User: The binder covers a largely helical surface of nucleoside 2-deoxyribosyltransferase from Planctomycetota, where exposed hydrophobic side chains lie among charged ones and short loops.

Target sequence: MKIFLAGIMQGSHFGTLVHDQQYRQSLRTILEAHWPQAEVYDPFAGHANSISYSRNRAREVFLEHVDMCRRADLVIAFIPEASLGTAIEIWEAWQHGRTVVTISPMVHNWVVLLASAKVYRDQEEFQAALHSGQIDSLVKKSKTAKTD

Starting minibinder: SIFNASPESREFLRQAFYDVLDESKPEKVPAQVADLIEFNELGGGIDKRPFLEHKHPEVREAIRAALAS

The predicted pose of the binder on its target:
């Protein structure tokens, strides 16, 4: 099972970075405990210095991430604020029949609502849904619809 | 093109980008517009002209600057 953590790189501010590290680590731990065989990709883990990338390097990394979203079994998007890059990632995942779930504490927009199978207000709400089996059902439902 | 979107998908994304720019903080708008320009250079095919009439002046300004280059 391949999981892509979208939107996390958008919070690279000092204060946001501290919360994002704890948030990402907590989320990865929860996911790996629930799906021990899952391949969880966190783009921040490999691209912490992405703000200093050349234009060509940033383009290559973005295209790589879009391709990963197209092929992921589950895309989990953290959207604390609006982002075109994240909108493209979740759109490409949704268009390729991939399951998108979104964690958005502050943003309610139609792109999120249209591309996401479910939107959770915060990580606590997401974790409860994961442990209840709701996320597993969403991933299975998406795979069934894709094969139809 | 790397993004081989249908006309329907291009219109959906154009509306999505319009709303993302509407929700963006003003100081982040130039970077968001740069991402739109980059997406189009990769074959995204988003019509930028409707953004000249975006409700936020910072979006209109950033789009004009991008079209002038």
């Amino acid at each position: 099972m391949k999981i892509f953590l979208a939107g996390i790189m958008q919070g690279s501010h000092f204060g946001t970075l501290v919360h994002d590290q704890q948030y990402r680590q907590s989320l990865r731990t929860i996911l790996e405990a629930h799906w021990p065989q899952a391949e969880v990709y966190d783009p921040f883990a490999g691209h912490a210095n992405s703000i200093s990338y050349s234009r060509n390097r940033a383009r290559e990394v973005f295209l790589e991430h879009v391709d990963m979203c197209r092929r992921a079994d589950l895309v989990i998007a953290f959207i604390p604020e609006a982002s075109l890059g994240t909108a493209i990632e979740i759109w490409e995942a949704w268009q390729h029949g991939r399951t998108v779930v979104t964690i958005s504490p502050m943003v309610h927009n139609w792109v999120v609502l249209l591309a996401s199978a479910k939107v959770y207000r915060d990580q606590e709400e997401f974790q409860a849904a994961l442990h209840s089996g709701q996320i597993d059902s969403l991933v299975k439902k998406s795979k069934t619809a894709k094969t139809d | 093109s790397i993004f081989n979107a249908s006309p329907e998908s291009r219109e959906f994304l154009r509306q999505a980008f319009y709303d993302v720019l509407d929700e963006s903080k003003p100081e982040k708008v130039p970077a968001q517009v740069a991402d739109l320009i980059e997406f189009n250079e990769l074959g995204g095919g988003i019509d930028k002209r409707p953004f000249l009439e975006h409700k936020h002046p910072e979006v209109r300004e950033a789009i004009r600057a991008a079209l002038a280059s």

How does the binder sit there?

Model: Its first helix lies across the target's W91, V111 and L84, while its second reaches I88, R55 and R59. All structures and outcomes here are computed, and none is confirmed by experiment. Each variant is built on the best design so far and compared with it.

User: The binder's I2, in the opening loop, touches the target's L63, and its backbone hydrogen-bonds to R70. Explain what I to A at position 2 does to predicted binding.

Model: It enhances predicted binding and is carried forward. Alanine keeps both contacts, so the larger side chain seems unnecessary, though the contacts don't explain the gain.

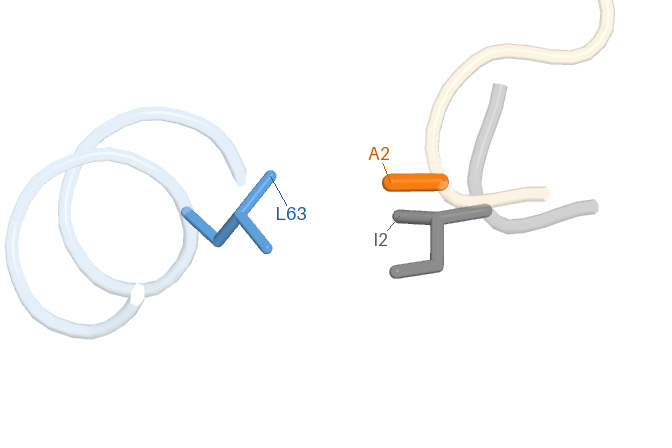
I to A at position 2 beside the target's L63, with the old side chain gray, the new one orange and target residues blue. Dashes in these pictures mark polar contacts in a single prediction; the text goes by what most predictions agree on, which may be fewer bonds.

User: In helix 2, K28 forms a salt bridge with the target's E81, and L42 rests against R59 and L63. Would K to R at position 28 with L to E at position 42 tighten or loosen the modelled grip?

Model: Loosen it, and the binder can no longer be placed reliably. A charge beside the target's L63 may be unfavorable, but the two replacements can't be separated.

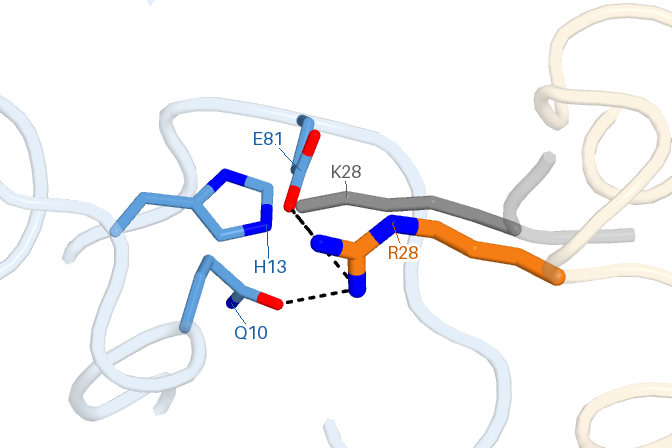
K to R at position 28, with the target's Q10, H13 and E81.

User: S9, in helix 1, touches the target's W91 and hydrogen-bonds to Q95. How does S to L at position 9 change predicted affinity?

Model: Probably lowers it. Leucine still meets W91 but cannot make the hydrogen bond, and the binder's V20 loses the target's S83. A small polar residue may fit better here.

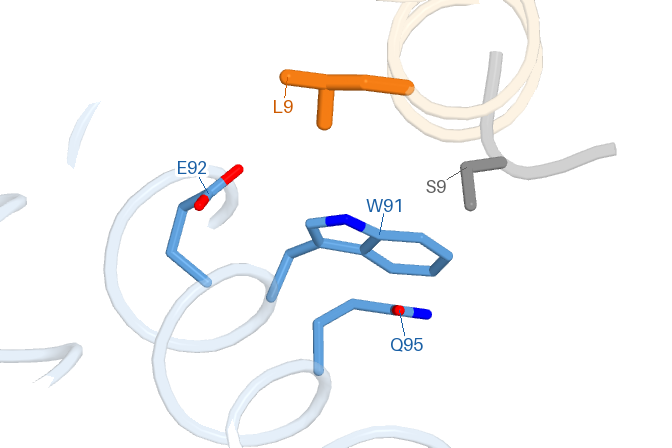
S to L at position 9, with the target's W91, E92 and Q95.

User: In helix 1, D19 grazes the target's W110, and E23 now only brushes A82, M106, H108 and N109. Explain what D to E at position 19 with E to Q at position 23 does to predicted binding.

Model: The pair enhances it, and both are kept. E19 lies against the target's W110 and hydrogen-bonds to its backbone, while Q23 touches M106 and hydrogen-bonds to N109. Longer reach at 19 or the lost charge at 23 could be responsible.

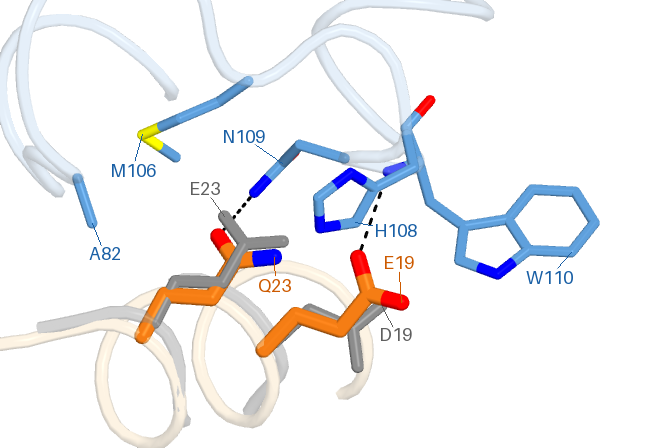
D to E at position 19 and E to Q at position 23, with the target's A82, M106, H108, N109 and W110.

User: L42 now sits against the target's R59, F62 and L63. Would L to P at position 42 tighten or loosen the modelled grip?

Model: Loosen it sharply, leaving the binder's placement uncertain. Proline probably disturbs helix 2 as well as removing leucine's hydrophobic reach.

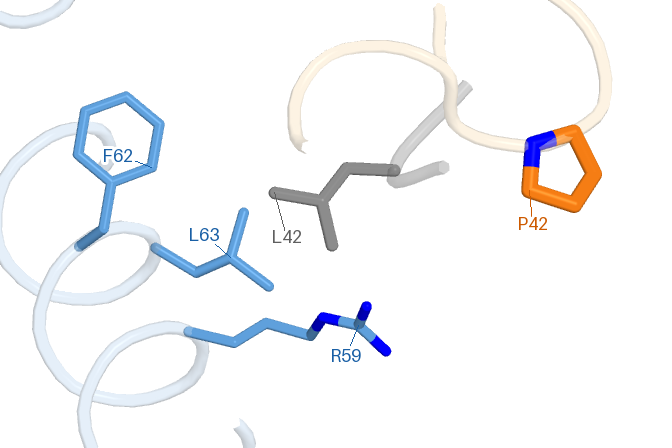
L to P at position 42, overlaid on the earlier design's pose, with the target's R59, F62 and L63.

User: K28 is only just in contact with the target's E81. Q32, also in helix 2, touches L84 and hydrogen-bonds to the backbone of A82 and L84. How does K to D at position 28 with Q to L at position 32 change predicted affinity?

Model: Probably lowers it. Neither new residue holds a steady contact, and the binder's E19, Q23 and E41 lose polar links. Aspartate may repel the target's E81, and leucine cannot replace glutamine's hydrogen bonds; either could matter.

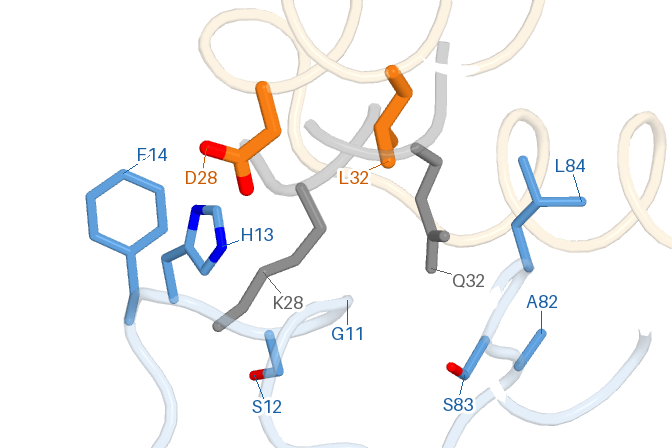
K to D at position 28 and Q to L at position 32, with target residues including A82, S83 and L84.

User: L13, in helix 1, leans on the target's W91. Explain what L to F at position 13 does to predicted binding.

Model: It greatly enhances predicted binding and joins the best design so far. The ring spans the target's I88 and W91, and the binder's S9 gains a hydrogen bond to W91. Fuller coverage of this hydrophobic patch seems to outweigh the loss of F17's contact with I88 and of the hydrogen bonds from E19 and Q23.

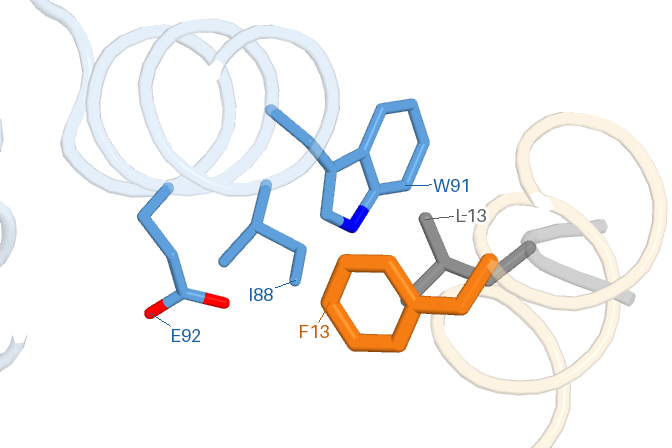
L to F at position 13, with the target's I88, W91 and E92.

User: V20, in helix 1, contacts the target's A82, S83 and L84. Would V to L at position 20 tighten or loosen the modelled grip?

Model: Neither, likely, so valine stays. Leucine touches only A82, and the contacts don't explain why that costs so little.

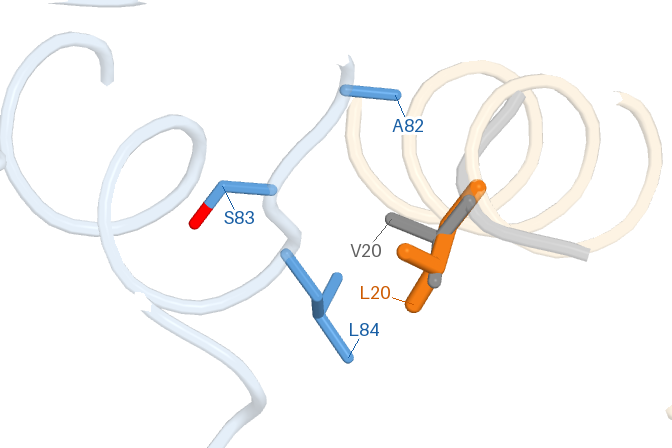
V to L at position 20, with the target's A82, S83 and L84.

User: F39, in helix 2, lies against the target's F14 and I88. How does F to I at position 39 change predicted affinity?

Model: Probably lowers it a great deal. Isoleucine keeps both partners and adds L84, but the binder's F3 loses the target's E92, and Q15 loses V111. A flat ring may seat the binder better than a branched chain.

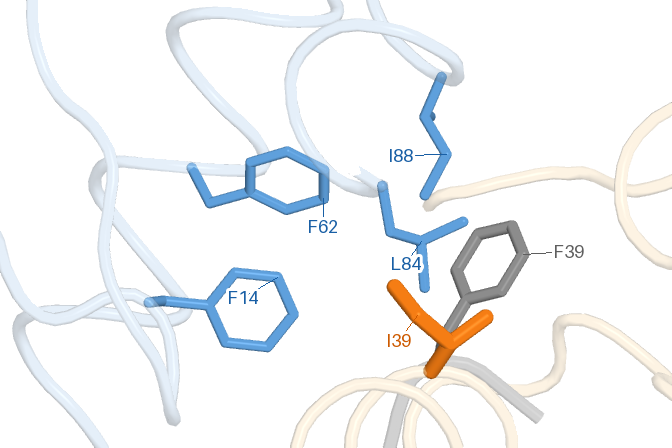
F to I at position 39, with the target's F14, F62, L84 and I88.

User: In helix 1, F12 nestles among the target's A87, W91, V111, L114 and A115, and A16 touches V111. Explain what F to I at position 12 with A to V at position 16 does to predicted binding.

Model: The pair severely impairs it. I12 reaches only W91, while V16 keeps V111 and adds A87. An underfilled pocket is a plausible cause, though crowding by valine may contribute.

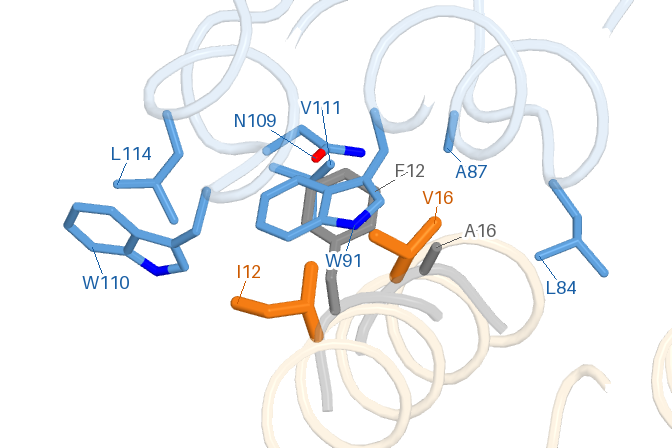
F to I at position 12 and A to V at position 16, with target residues including A87, W91, V111 and L114.

User: S9 touches and hydrogen-bonds to the target's W91, while E19 now hydrogen-bonds to N109 and touches V111. Would S to T at position 9 with E to R at position 19 tighten or loosen the modelled grip?

Model: Loosen it greatly, with no dependable placement of the binder. Threonine's extra methyl or the reversed charge at 19 might be responsible, but there are no reliable contacts to judge by.

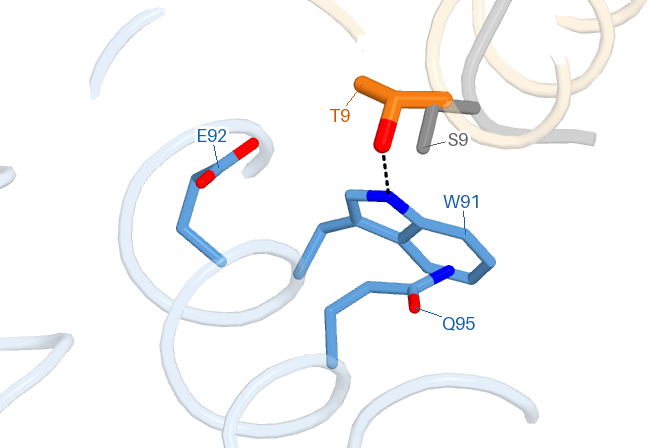
S to T at position 9, with the target's W91, E92 and Q95.

User: E38, in helix 2, forms salt bridges with the target's R55 and R59 and hydrogen-bonds to H13. How does E to W at position 38 change predicted affinity?

Model: Probably leaves it about unchanged, so glutamate stays. Tryptophan lies along the target's R55, A58, R59 and F62, apparently making up in packing what it loses in charge pairing.

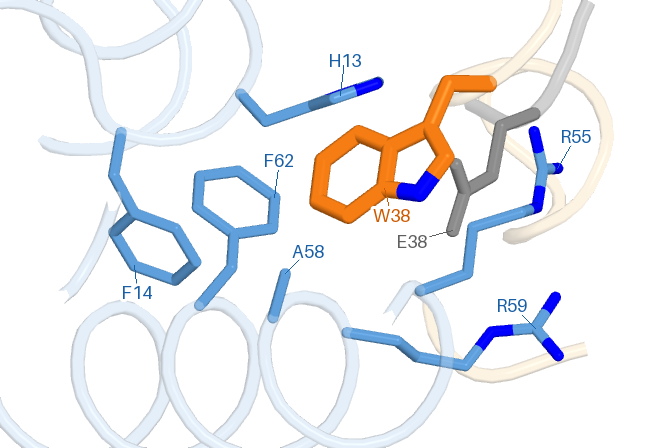
E to W at position 38, with target residues including R55, A58, R59 and F62.

User: D35, in helix 2, touches the target's F14. Explain what D to I at position 35 does to predicted binding.

Model: It strongly impairs predicted binding. Isoleucine meets L84 instead, and the binder's Q15 and E19 slip off the target's V111. This spot, near the target's R55, may prefer a small acidic residue.

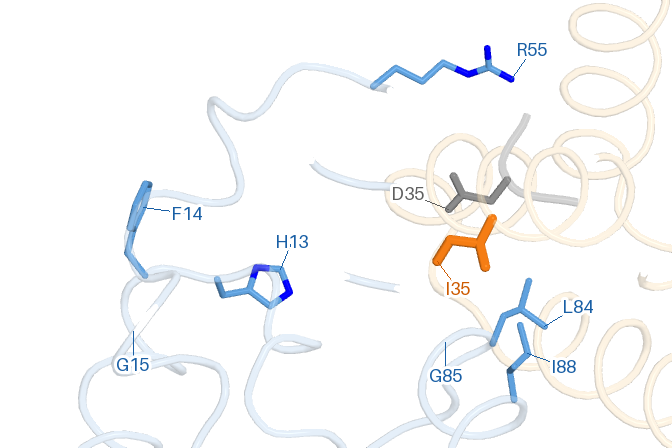
D to I at position 35, with target residues including F14, R55 and L84.

User: S9 still has its hydrogen bond to the target's W91. Would S to F at position 9 tighten or loosen the modelled grip?

Model: Loosen it considerably. The ring touches W91 without that bond, the binder's E8 loses W91, and A16 and E19 lose the target's V111. Bulk probably displaces helix 1, consistent with the leucine and threonine variants.

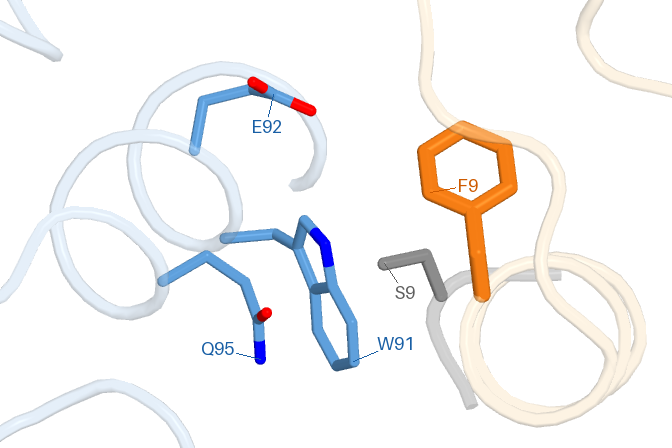
S to F at position 9, with the target's W91, E92 and Q95.

User: F12 occupies the pocket stretching from the target's A87 and W91 to A115. How does F to M at position 12 change predicted affinity?

Model: Probably lowers it steeply. Methionine reaches W91, W110, V111 and L114 but misses A87 and A115. Being hydrophobic seems insufficient without the ring's shape.

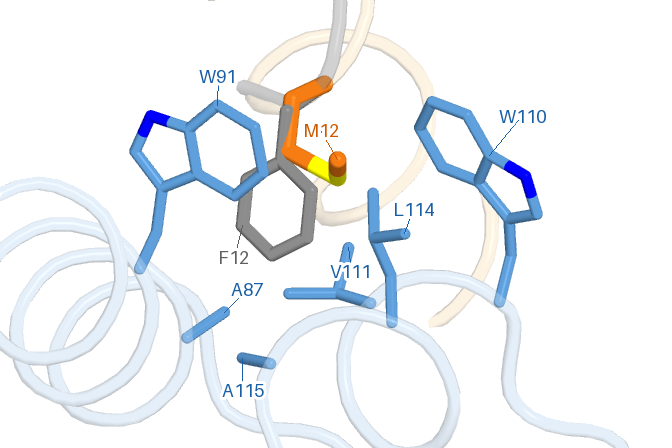
F to M at position 12, with the target's A87, W91, W110, V111, L114 and A115.

User: A34, in helix 2, makes no lasting contact with the target. Explain what A to L at position 34 does to predicted binding.

Model: It badly impairs predicted binding. Leucine makes no lasting contact either, and the binder's Q15 loses the target's V111. The contacts don't account for so large a drop.

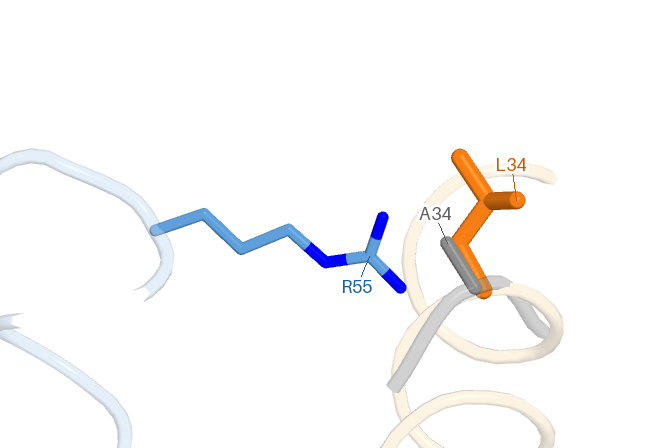
A to L at position 34, with the target's R55.

User: F12 sits in its pocket by the target's W91, and F39 against F14 and I88. Would F to Y at position 12 with F to Y at position 39 tighten or loosen the modelled grip?

Model: Loosen it by a wide margin. Y12 hydrogen-bonds to the backbone of the target's V111 but loses A87 and A115, and Y39 loses F14. A hydroxyl may fit poorly at either hydrophobic site, or both.

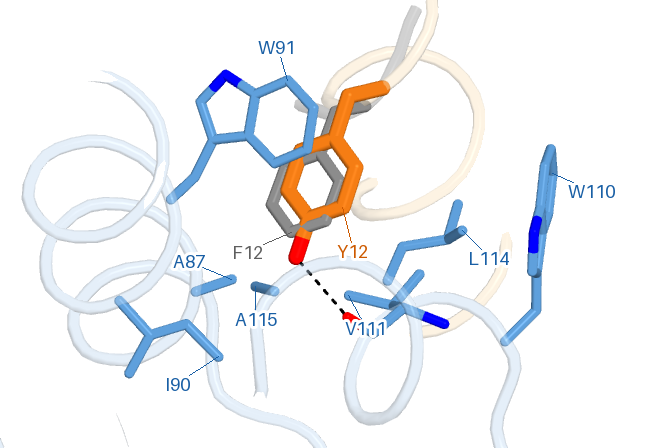
F to Y at position 12, with target residues including A87, W91, V111, L114 and A115.

User: V20 still contacts the target's A82, S83 and L84. How does V to W at position 20 change predicted affinity?

Model: Probably raises it, and tryptophan is kept. It gives up A82, holds S83 and L84, and extends to the target's F14 and G15. The broad ring seems to bridge to a loop that neither valine nor leucine reaches.

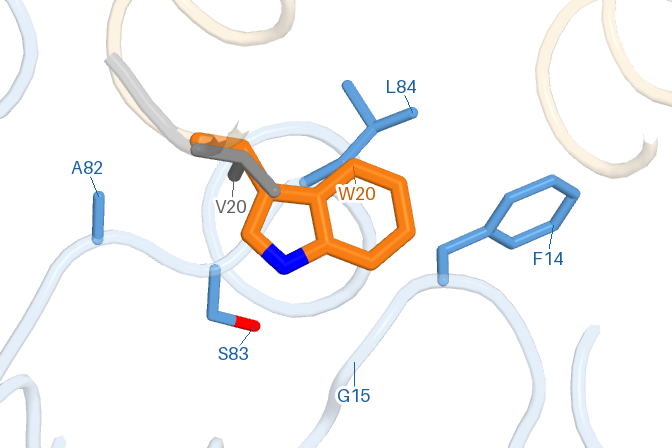
V to W at position 20, with the target's F14, G15, A82, S83 and L84.

User: E19 hydrogen-bonds to the target's N109 and touches V111. Explain what E to I at position 19 does to predicted binding.

Model: It impairs predicted binding. Isoleucine rests on W110 and V111 but forfeits the hydrogen bond, and the binder's Q15 loses V111. The extra hydrophobic contact apparently doesn't compensate.

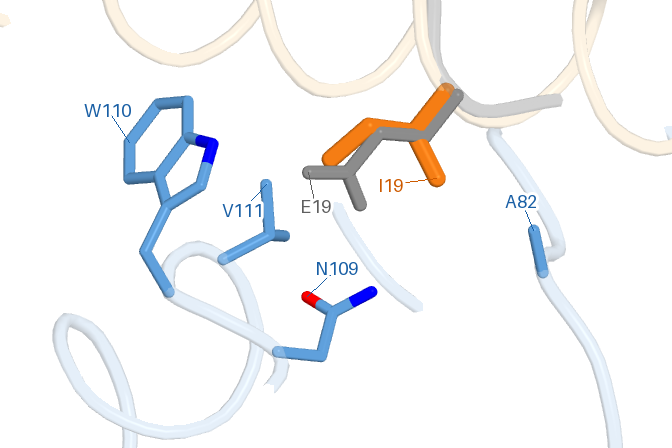
E to I at position 19, with the target's A82, N109, W110 and V111.

User: Which design comes out best overall?

Model: The one carrying A2, F13, E19, W20 and Q23. Its interface is confidently modelled, and it is predicted to bind far better than the starting design.

Final sequence: SAFNASPESREFFRQAFYEWLDQSKPEKVPAQVADLIEFNELGGGIDKRPFLEHKHPEVREAIRAALAS

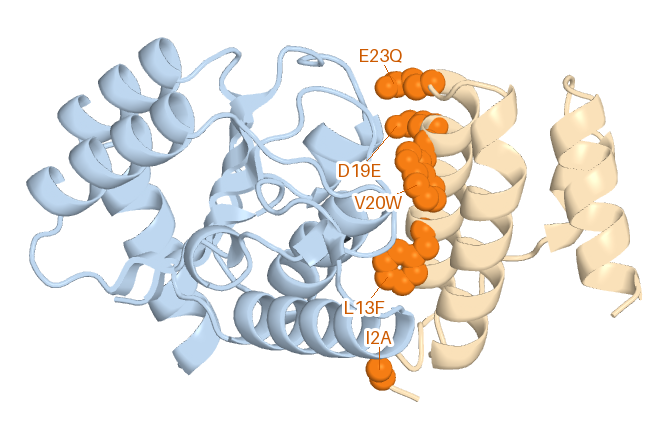
The whole final complex, with the target pale blue, the binder pale orange and side chains that differ from the start as orange spheres.

User: What does this target want from a binder?

Model: The predictions favor aromatic rings on its hydrophobic surface: F12 in the pocket of the target's A87, W91, V111, L114 and A115, F13 across I88 and W91, F39 against F14 and I88, and W20 between F14 and L84. The binder's F3 and L42 cover the area around the target's L63, and alanine suffices at position 2.

Around that core, they favor a small serine at 9 beside the target's W91, glutamate at 19 near N109, and aspartate at 35 near R55. Glutamine at 23 is supported only together with E19, and position 38 accepts glutamate or tryptophan.

They argue against bulk at 9 or 34, nonaromatic side chains at 12 or 39, tyrosine at both together, isoleucine at 19 or 35, and proline at 42.